Researcher: The target is an archaeal Lrp/AsnC family transcriptional regulator: MKFEYYVFFEIEVAKLDKIISELMNIPQLKELVLITGQYDLIAKFETENPEELRKVLVETISSIPGVKHTVTATVIERYR

The starting binder is an antibody Fv: VH: EVQLVESGGALVQPGRSLRLSCAASGFTSNRLDMHWVRQAPGKGLEWVSGIDGSDGSIGYADSVKGRFTISRDNAKNSLYLQVNSLRAEDTALYYCVKKGWIDDLETNRLDSVYYWGQGTLVTVSS VL: DIVMTQFPLSLPVTPGEPASISCRSSQSLRRGLSSSDVDWYLQKPGQSPQLLIYLTSERLSGVPDRFSGSGSGTDFTLKISRVEAEDVGVYYCMQDPGTLTFGQGTRLEIK

Co-folded model of the target and the binder:
């Protein structure tokens, strides 16, 4: 069973390149985009269980310098 | 639980040196920004020095450049400040300040904030 | 160099009345985005600074809802809707452009 998540990031812009490089090393990462508006980045993750995503957030993402704020949205249903 | 404990402050004569230490515990990462902030008696908060978590680059306030040296030991989760050639105006409570995370389980949010220790007092007096 | 300017520097308030503290940054920290962020601290007499508000408007868990933060760009405000005796102390705003840059502090006292 596949679980899908979108993680929205607010970051220190001066650290953008380093943050992107560290996120790209996460095996569960499927998409990563730089966006306009309230947030700076959106990352799509796919995991085999919800505990796996929380481990990525707490152990990996929380250690990346320059990440100020994240919000995680779980995909309930995909229409396309 | 997150904790920062400073030590090494003392009463010393001008021109002397001290080594300030800060032991960090309970943090999920040793890769986030760390700083020293001081407060002279009756005065405001003044940034002294910091280590950038992303590349390890080091900064100093102009008032301490050449006299103070910041360092860290990631294996011990410790931050240090070597304070040399102390002057009367260096008299202050020195705080260790480290970036850490707030995990809000109810809203699926992770936010980073700075945590503060209790401070260690350096008094420079003739 | 970024300078944070607080006003007023001294704020005598009657208990139960609102209070407002302003913080102005000499320049905006966010390029191409909607806002810069500040943190607000309260230092009670004899204590270390305590975080009240982070990310400009986010209240730390356990901080009473009479405290609120707002602002964007270079202008930021901390409001206390009804001042209580326990709110006495010095309030600092802070930005992190790579160093920790503090306002001068606002001393709030009961008159």
């Amino acid at each position: 069973m596949k679980f899908e998540y979108y993680v929205f990031f607010e970051i220190e812009v001066a650290k953008l390149d380093k943050i992107i490089s560290e996120l790209m090393n996460i095996p569960q990462l499927k998409e990563l985009v730089l966006i306009t508006g309230q947030y700076d980045l959106i990352a799509k993750f796919e995991t085999e269980n919800p505990e796996e995503l929380r481990k990525v957030l707490v152990e990996t993402i929380s250690s990346i310098p320059g990440v100020k704020h994240t919000v995680t949205a779980t995909v309930i249903e995909r229409y396309r | 639980e997150v904790q920062l404990v400073e030590s090494g402050g003392a009463l010393v004569q001008p021109g002397r040196s001290l080594r300030l230490s800060c032991a960090a515990s309970g943090f999920t990462s040793n890769r986030l920004d760390m700083h020293w902030v001081r407060q002279a008696p009756g005065k405001g908060l003044e940034w002294v020095s910091g280590i950038d978590g992303s590349d390890g680059s080091i900064g100093y306030a102009d008032s301490v450049k050449g006299r103070f040296t910041i360092s860290r030991d990631n294996a011990k989760n410790s931050l240090y400040l070597q304070v040399n050639s102390l002057r009367a105006e260096d008299t202050a409570l020195y705080y260790c300040v480290k970036k850490g995370w707030i995990d809000d389980l109810e809203t699926n949010r992770l936010d980073s904030v700075y945590y503060w220790g209790q401070g260690t007092l350096v008094t420079v007096s003739s | 160099d970024i300078v944070m300017t607080q006003f007023p520097l001294s704020l005598p308030v009657t208990p139960g009345e609102p209070a407002s503290i302003s913080c102005r940054s000499s320049q905006s920290l966010r390029r191409g985005l909607s806002s810069s962020d500040v943190d607000w601290y309260l230092q009670k007499p004899g204590q270390s600074p305590q975080l009240l508000i982070y990310l400009t408007s986010e209240r730390l868990s356990g901080v009473p809802d009479r405290f609120s933060g707002s602002g964007s760009g270079t202008d930021f405000t901390l409001k206390i809707s009804r001042v209580e005796a326990e709110d006495v102390g010095v309030y600092y705003c802070m930005q992190d452009p790579g160093t920790l840059t503090f306002g001068q502090g606002t001393r709030l006292e009961i008159k």

Where do they meet?

Modeller: Numbering is sequential along each chain, with H: and L: marking the binder's heavy and light chains and target residues left unprefixed. CDR-H3 pairs backbone to backbone with the strand from K68 to T72 and reaches the helix bearing R54, L57 and S62. CDR-H1 and CDR-H2 cover S63, P65 and K15, while the light chain lies near E10, D40, K68 and H69. The structures here are computer models, and every effect on binding is predicted from them rather than measured.

Researcher: What does H:S54L do in CDR-H2?

Modeller: It is predicted to weaken binding, so the starting design remains the incumbent. Serine rests against K15 and P65. Leucine keeps P65 but trades K15 for K18, and a greasy side chain may be a poor match for these charged neighbours.

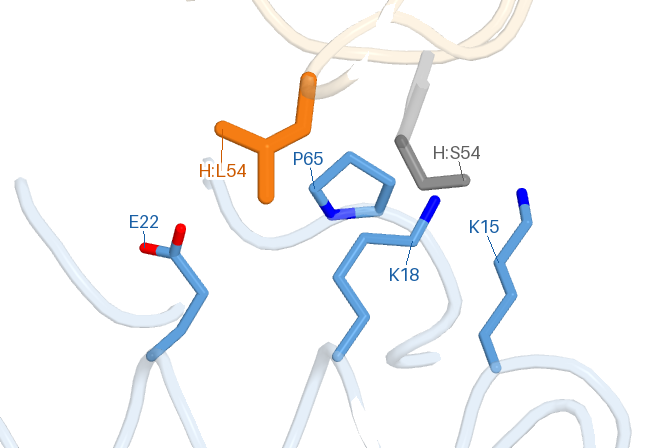
H:S54L beside K15, K18, E22 and P65, with the old side chain gray, the new one orange and target residues blue. Here and below, any dashes link polar atoms that lie close in one sampled model; some don't hold up in repeat predictions, and the text doesn't count them.

Researcher: And H:S54Y together with H:G53S?

Modeller: Predicted affinity is lower. Tyrosine leaves K15, lies against K18 and P65, and hydrogen-bonds to E22 and the K18 backbone, while L:R31 gains contact with V13. H:S53 loses the glycine's faint touch on P65. The added contacts don't explain the decline, and neither swap can be blamed alone.

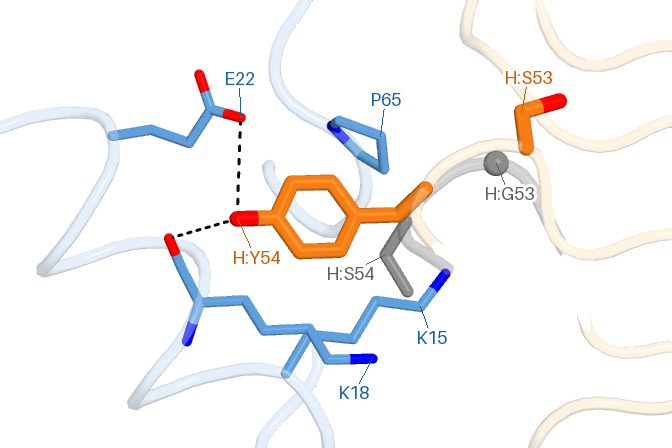
H:S54Y and H:G53S with K15, K18, E22 and P65.

Researcher: How about reversing a charge in CDR-L1 with L:D37K?

Modeller: That is expected to hurt. Aspartate sits near the like-charged E10 but forms a salt bridge with K68. Lysine gives up that bridge and only grazes E10. The L:R30 bridge to D40 and the H:L32 contact with S63 also disappear. Pairing with K68 seems to matter more than relieving repulsion from E10.

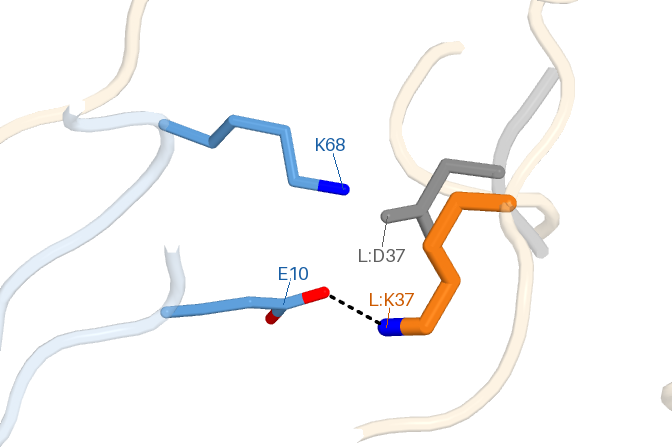
L:D37K with E10 and K68.

Researcher: What happens with H:S112L in CDR-H3?

Modeller: Predicted binding is weaker. The backbone pairing with K68 survives, but leucine has no hydroxyl to hydrogen-bond to the V67 backbone. H:R31 also loses its bond to the S63 backbone, H:L32 leaves P65 and H:S54 leaves K15, suggesting that the extra bulk shifts neighbouring loops.

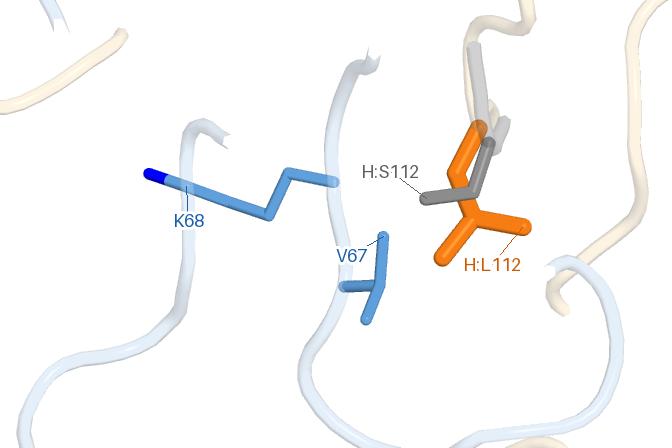
H:S112L with V67 and K68.

Researcher: And H:W101F, in the same loop?

Modeller: Predicted affinity is higher, and this design becomes the incumbent. Phenylalanine lies against S62 and V67 as tryptophan does, though it cannot donate the hydrogen bond to the S62 backbone. The smaller ring may fit more comfortably, but the contacts alone don't account for the gain.

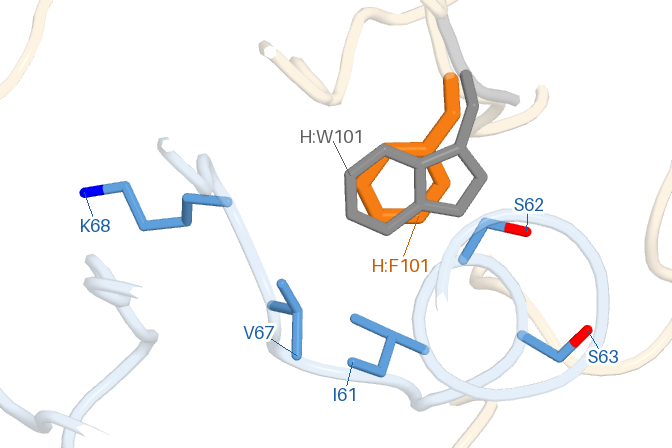
H:W101F with I61, S62, S63, V67 and K68.

Researcher: What does adding H:L105P do, further along CDR-H3?

Modeller: It is expected to help, so the incumbent now carries both swaps. Leucine leans on R54, whereas proline scarcely reaches it. Since contact shrinks, the benefit may come from proline restricting the backbone to a suitable loop shape.

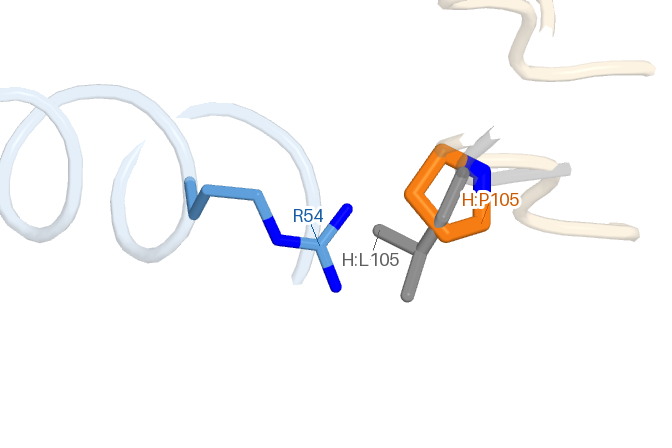
H:L105P with R54.

Researcher: How does H:R109Y fare, also in CDR-H3?

Modeller: Predicted binding is much weaker. Tyrosine keeps arginine's contact with H69 and adds V71, and H:D111 gains packing against H69. These contacts don't explain so large a drop, though a rigid ring might be awkward beside the paired backbones.

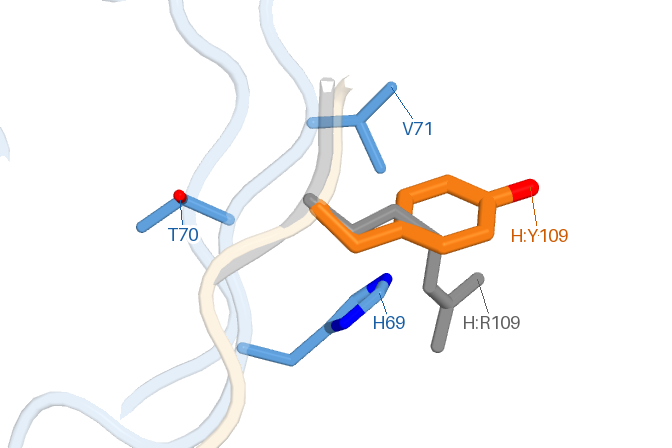
H:R109Y with H69, T70 and V71.

Researcher: What about H:L32I in CDR-H1?

Modeller: It is expected to hurt a great deal. Leucine touches both S63 and P65, while isoleucine retains only S63. The two are the same size, but branching closer to the backbone may keep isoleucine from reaching the nonpolar proline ring.

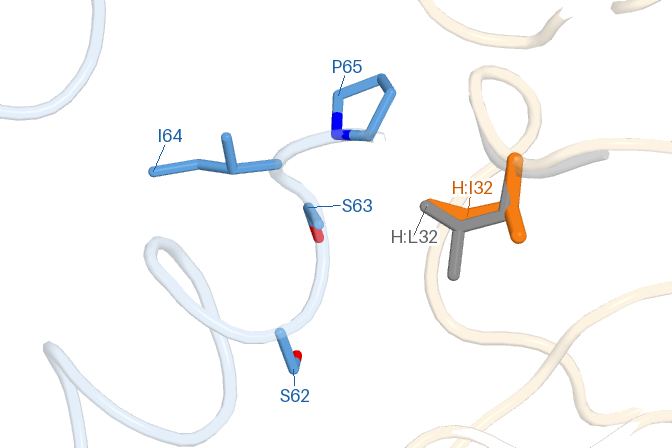
H:L32I with S62, S63, I64 and P65.

Researcher: And H:D52T in CDR-H2?

Modeller: This swap is predicted to weaken binding. Aspartate forms a salt bridge with K15, whereas neutral threonine makes no lasting contact with the target. Losing the charge pair is the likely cost.

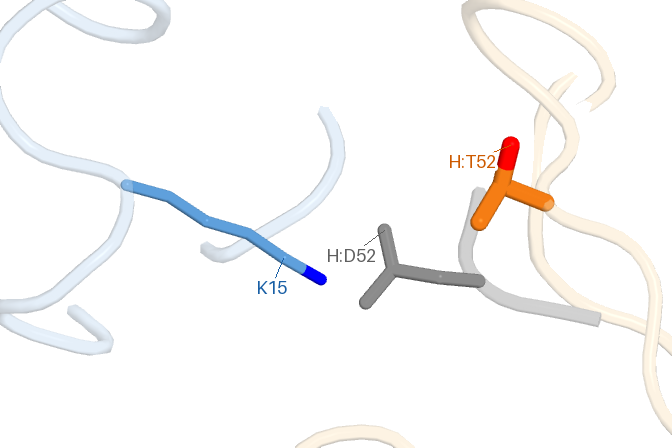
H:D52T with K15.

Researcher: Suppose H:L32M in CDR-H1 comes with H:G53T in CDR-H2?

Modeller: Predicted affinity is lower than the incumbent's. Methionine holds S63 but loses P65, and threonine, like glycine, only brushes P65. The lost packing echoes the isoleucine design, although the effects of these two swaps cannot be separated.

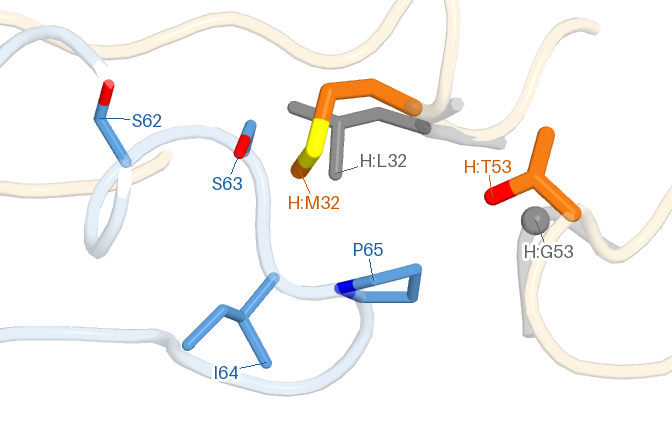
H:L32M and H:G53T with S62, S63, I64 and P65.

Researcher: What if H:F101W restores the tryptophan, now alongside H:P105?

Modeller: Predicted binding is far weaker, so phenylalanine stays. The hydrogen bond to the S62 backbone returns, and packing against S62 and V67 persists. Both comparisons favor the smaller ring, perhaps because accommodating tryptophan costs more than its hydrogen bond repays.

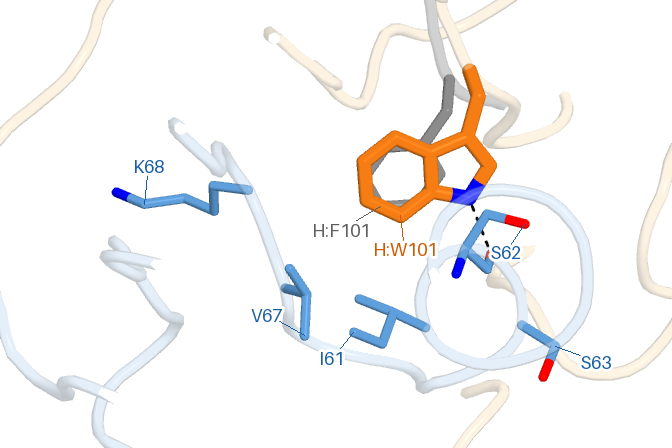
H:F101W with I61, S62, S63, V67 and K68.

Researcher: What does L:L55E do in CDR-L2?

Modeller: Predicted affinity is about the same, and the incumbent stands. Glutamate preserves leucine's contact with H69 but brings a negative charge near E10. This position appears to tolerate either side chain without gaining from the charge.

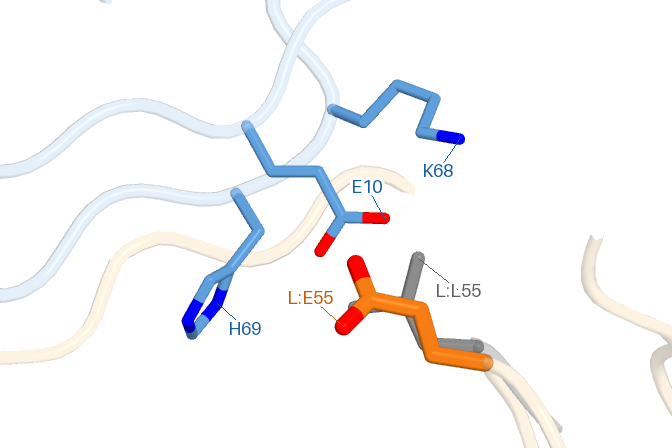
L:L55E with E10, K68 and H69.

Researcher: And H:R109N in CDR-H3 with L:S34N in CDR-L1?

Modeller: Predicted binding is essentially unchanged, so neither is kept. H:N109 leaves H69 for T70 and V71 and hydrogen-bonds to the T72 backbone. Where serine only skims the target, L:N34 lies against Q38 and Y39 and bonds to D40 and the Q38 backbone. H:N108 gains L57 and exchanges its backbone pairing with T72 for another hydrogen bond to that residue, while H:L110 gains I61. The new polar bonds may merely repay the cost of shedding water, or the swaps may offset each other.

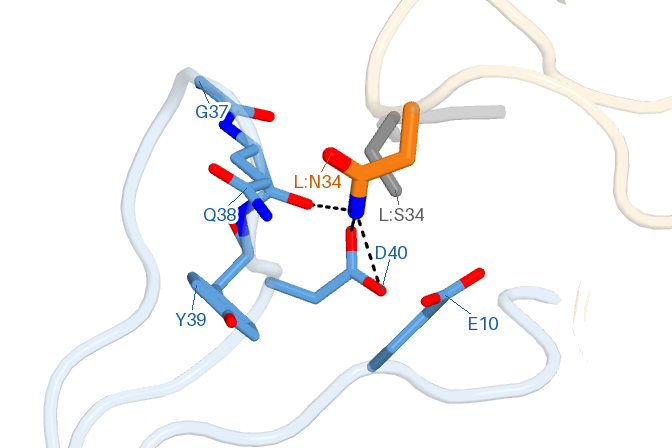
L:S34N with E10, G37, Q38, Y39 and D40.

Researcher: How about H:D103I in CDR-H3 with L:L33M in CDR-L1?

Modeller: The pair is predicted to strengthen binding, and both join the incumbent. H:I103 gives up aspartate's salt bridge with R54 and settles against V58. L:M33, like the leucine it replaces, makes only glancing contact, here with G37 and D40. Again H:N108 gains L57 and rearranges its bond to T72, and H:L110 gains I61. Nonpolar packing along the helix plausibly contributes, but neither swap is tested alone, and those neighbouring changes also appear in the previous design without a net benefit.

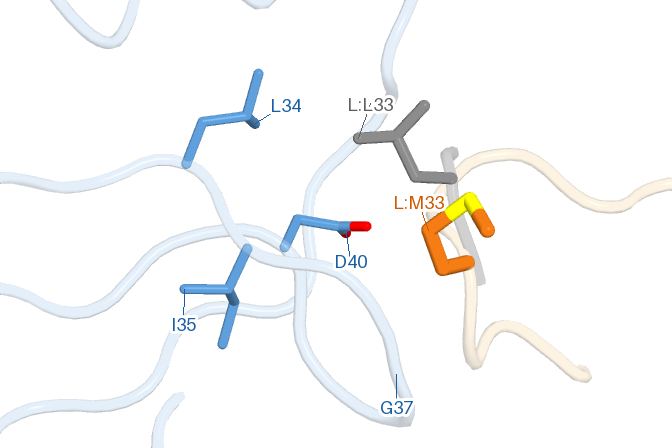
L:L33M with the target's L34, I35, G37 and D40.

Researcher: What does H:D52Q do in CDR-H2?

Modeller: It is expected to hurt, and is not kept. Glutamine makes only slight contact with K15, and the salt bridge is gone. As with threonine, a neutral polar group seems unable to stand in for the negative charge.

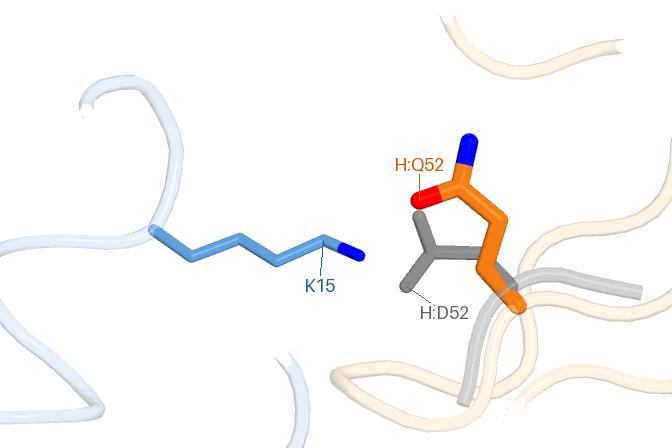
H:D52Q with K15.

Researcher: Which design comes out best overall?

Modeller: The one carrying H:W101F, H:D103I, H:L105P and L:L33M. Its predicted binding is far stronger than the starting design's, and its interface is modelled with confidence.

Its sequence is: VH: EVQLVESGGALVQPGRSLRLSCAASGFTSNRLDMHWVRQAPGKGLEWVSGIDGSDGSIGYADSVKGRFTISRDNAKNSLYLQVNSLRAEDTALYYCVKKGFIIDPETNRLDSVYYWGQGTLVTVSS VL: DIVMTQFPLSLPVTPGEPASISCRSSQSLRRGMSSSDVDWYLQKPGQSPQLLIYLTSERLSGVPDRFSGSGSGTDFTLKISRVEAEDVGVYYCMQDPGTLTFGQGTRLEIK

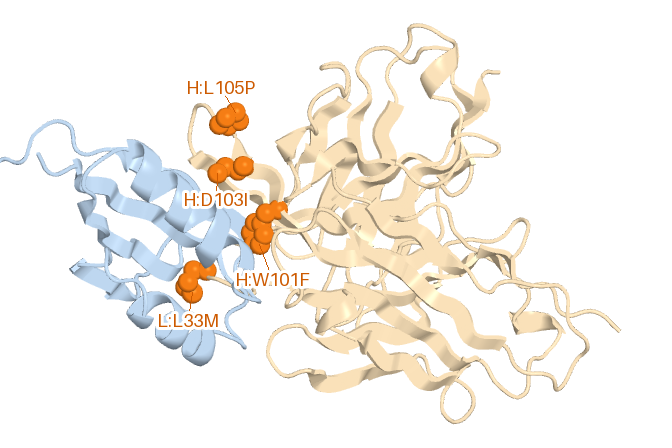
The whole final complex, with the target pale blue, the binder pale orange and side chains that differ from the start as orange spheres.

Researcher: So what does this target want from a binder?

Modeller: The predictions favor a CDR-H3 that hydrogen-bonds along the K68 to T72 strand through H:N108, H:L110 and a small, polar H:S112. They also favor nonpolar side chains facing the helix: H:L110 against L57 and I61, phenylalanine at H:101 against S62 and nearby V67, and possibly isoleucine at H:103 against V58, whose support comes only together with L:M33. Proline is preferred to leucine at H:105 despite making little contact.

Around that core, the models favor leucine at H:32 against P65, serine at H:54, and aspartates at H:52 and L:37 to meet K15 and K68. Salt bridges from H:R31 to E22, H:D33 to K15 and H:K99 to E12 persist, though no swap tests them. The predictions argue against neutralizing H:D52, reversing the charge of L:D37, adding bulk at H:54 or H:112, and placing isoleucine at H:32, tryptophan at H:101 or tyrosine at H:109.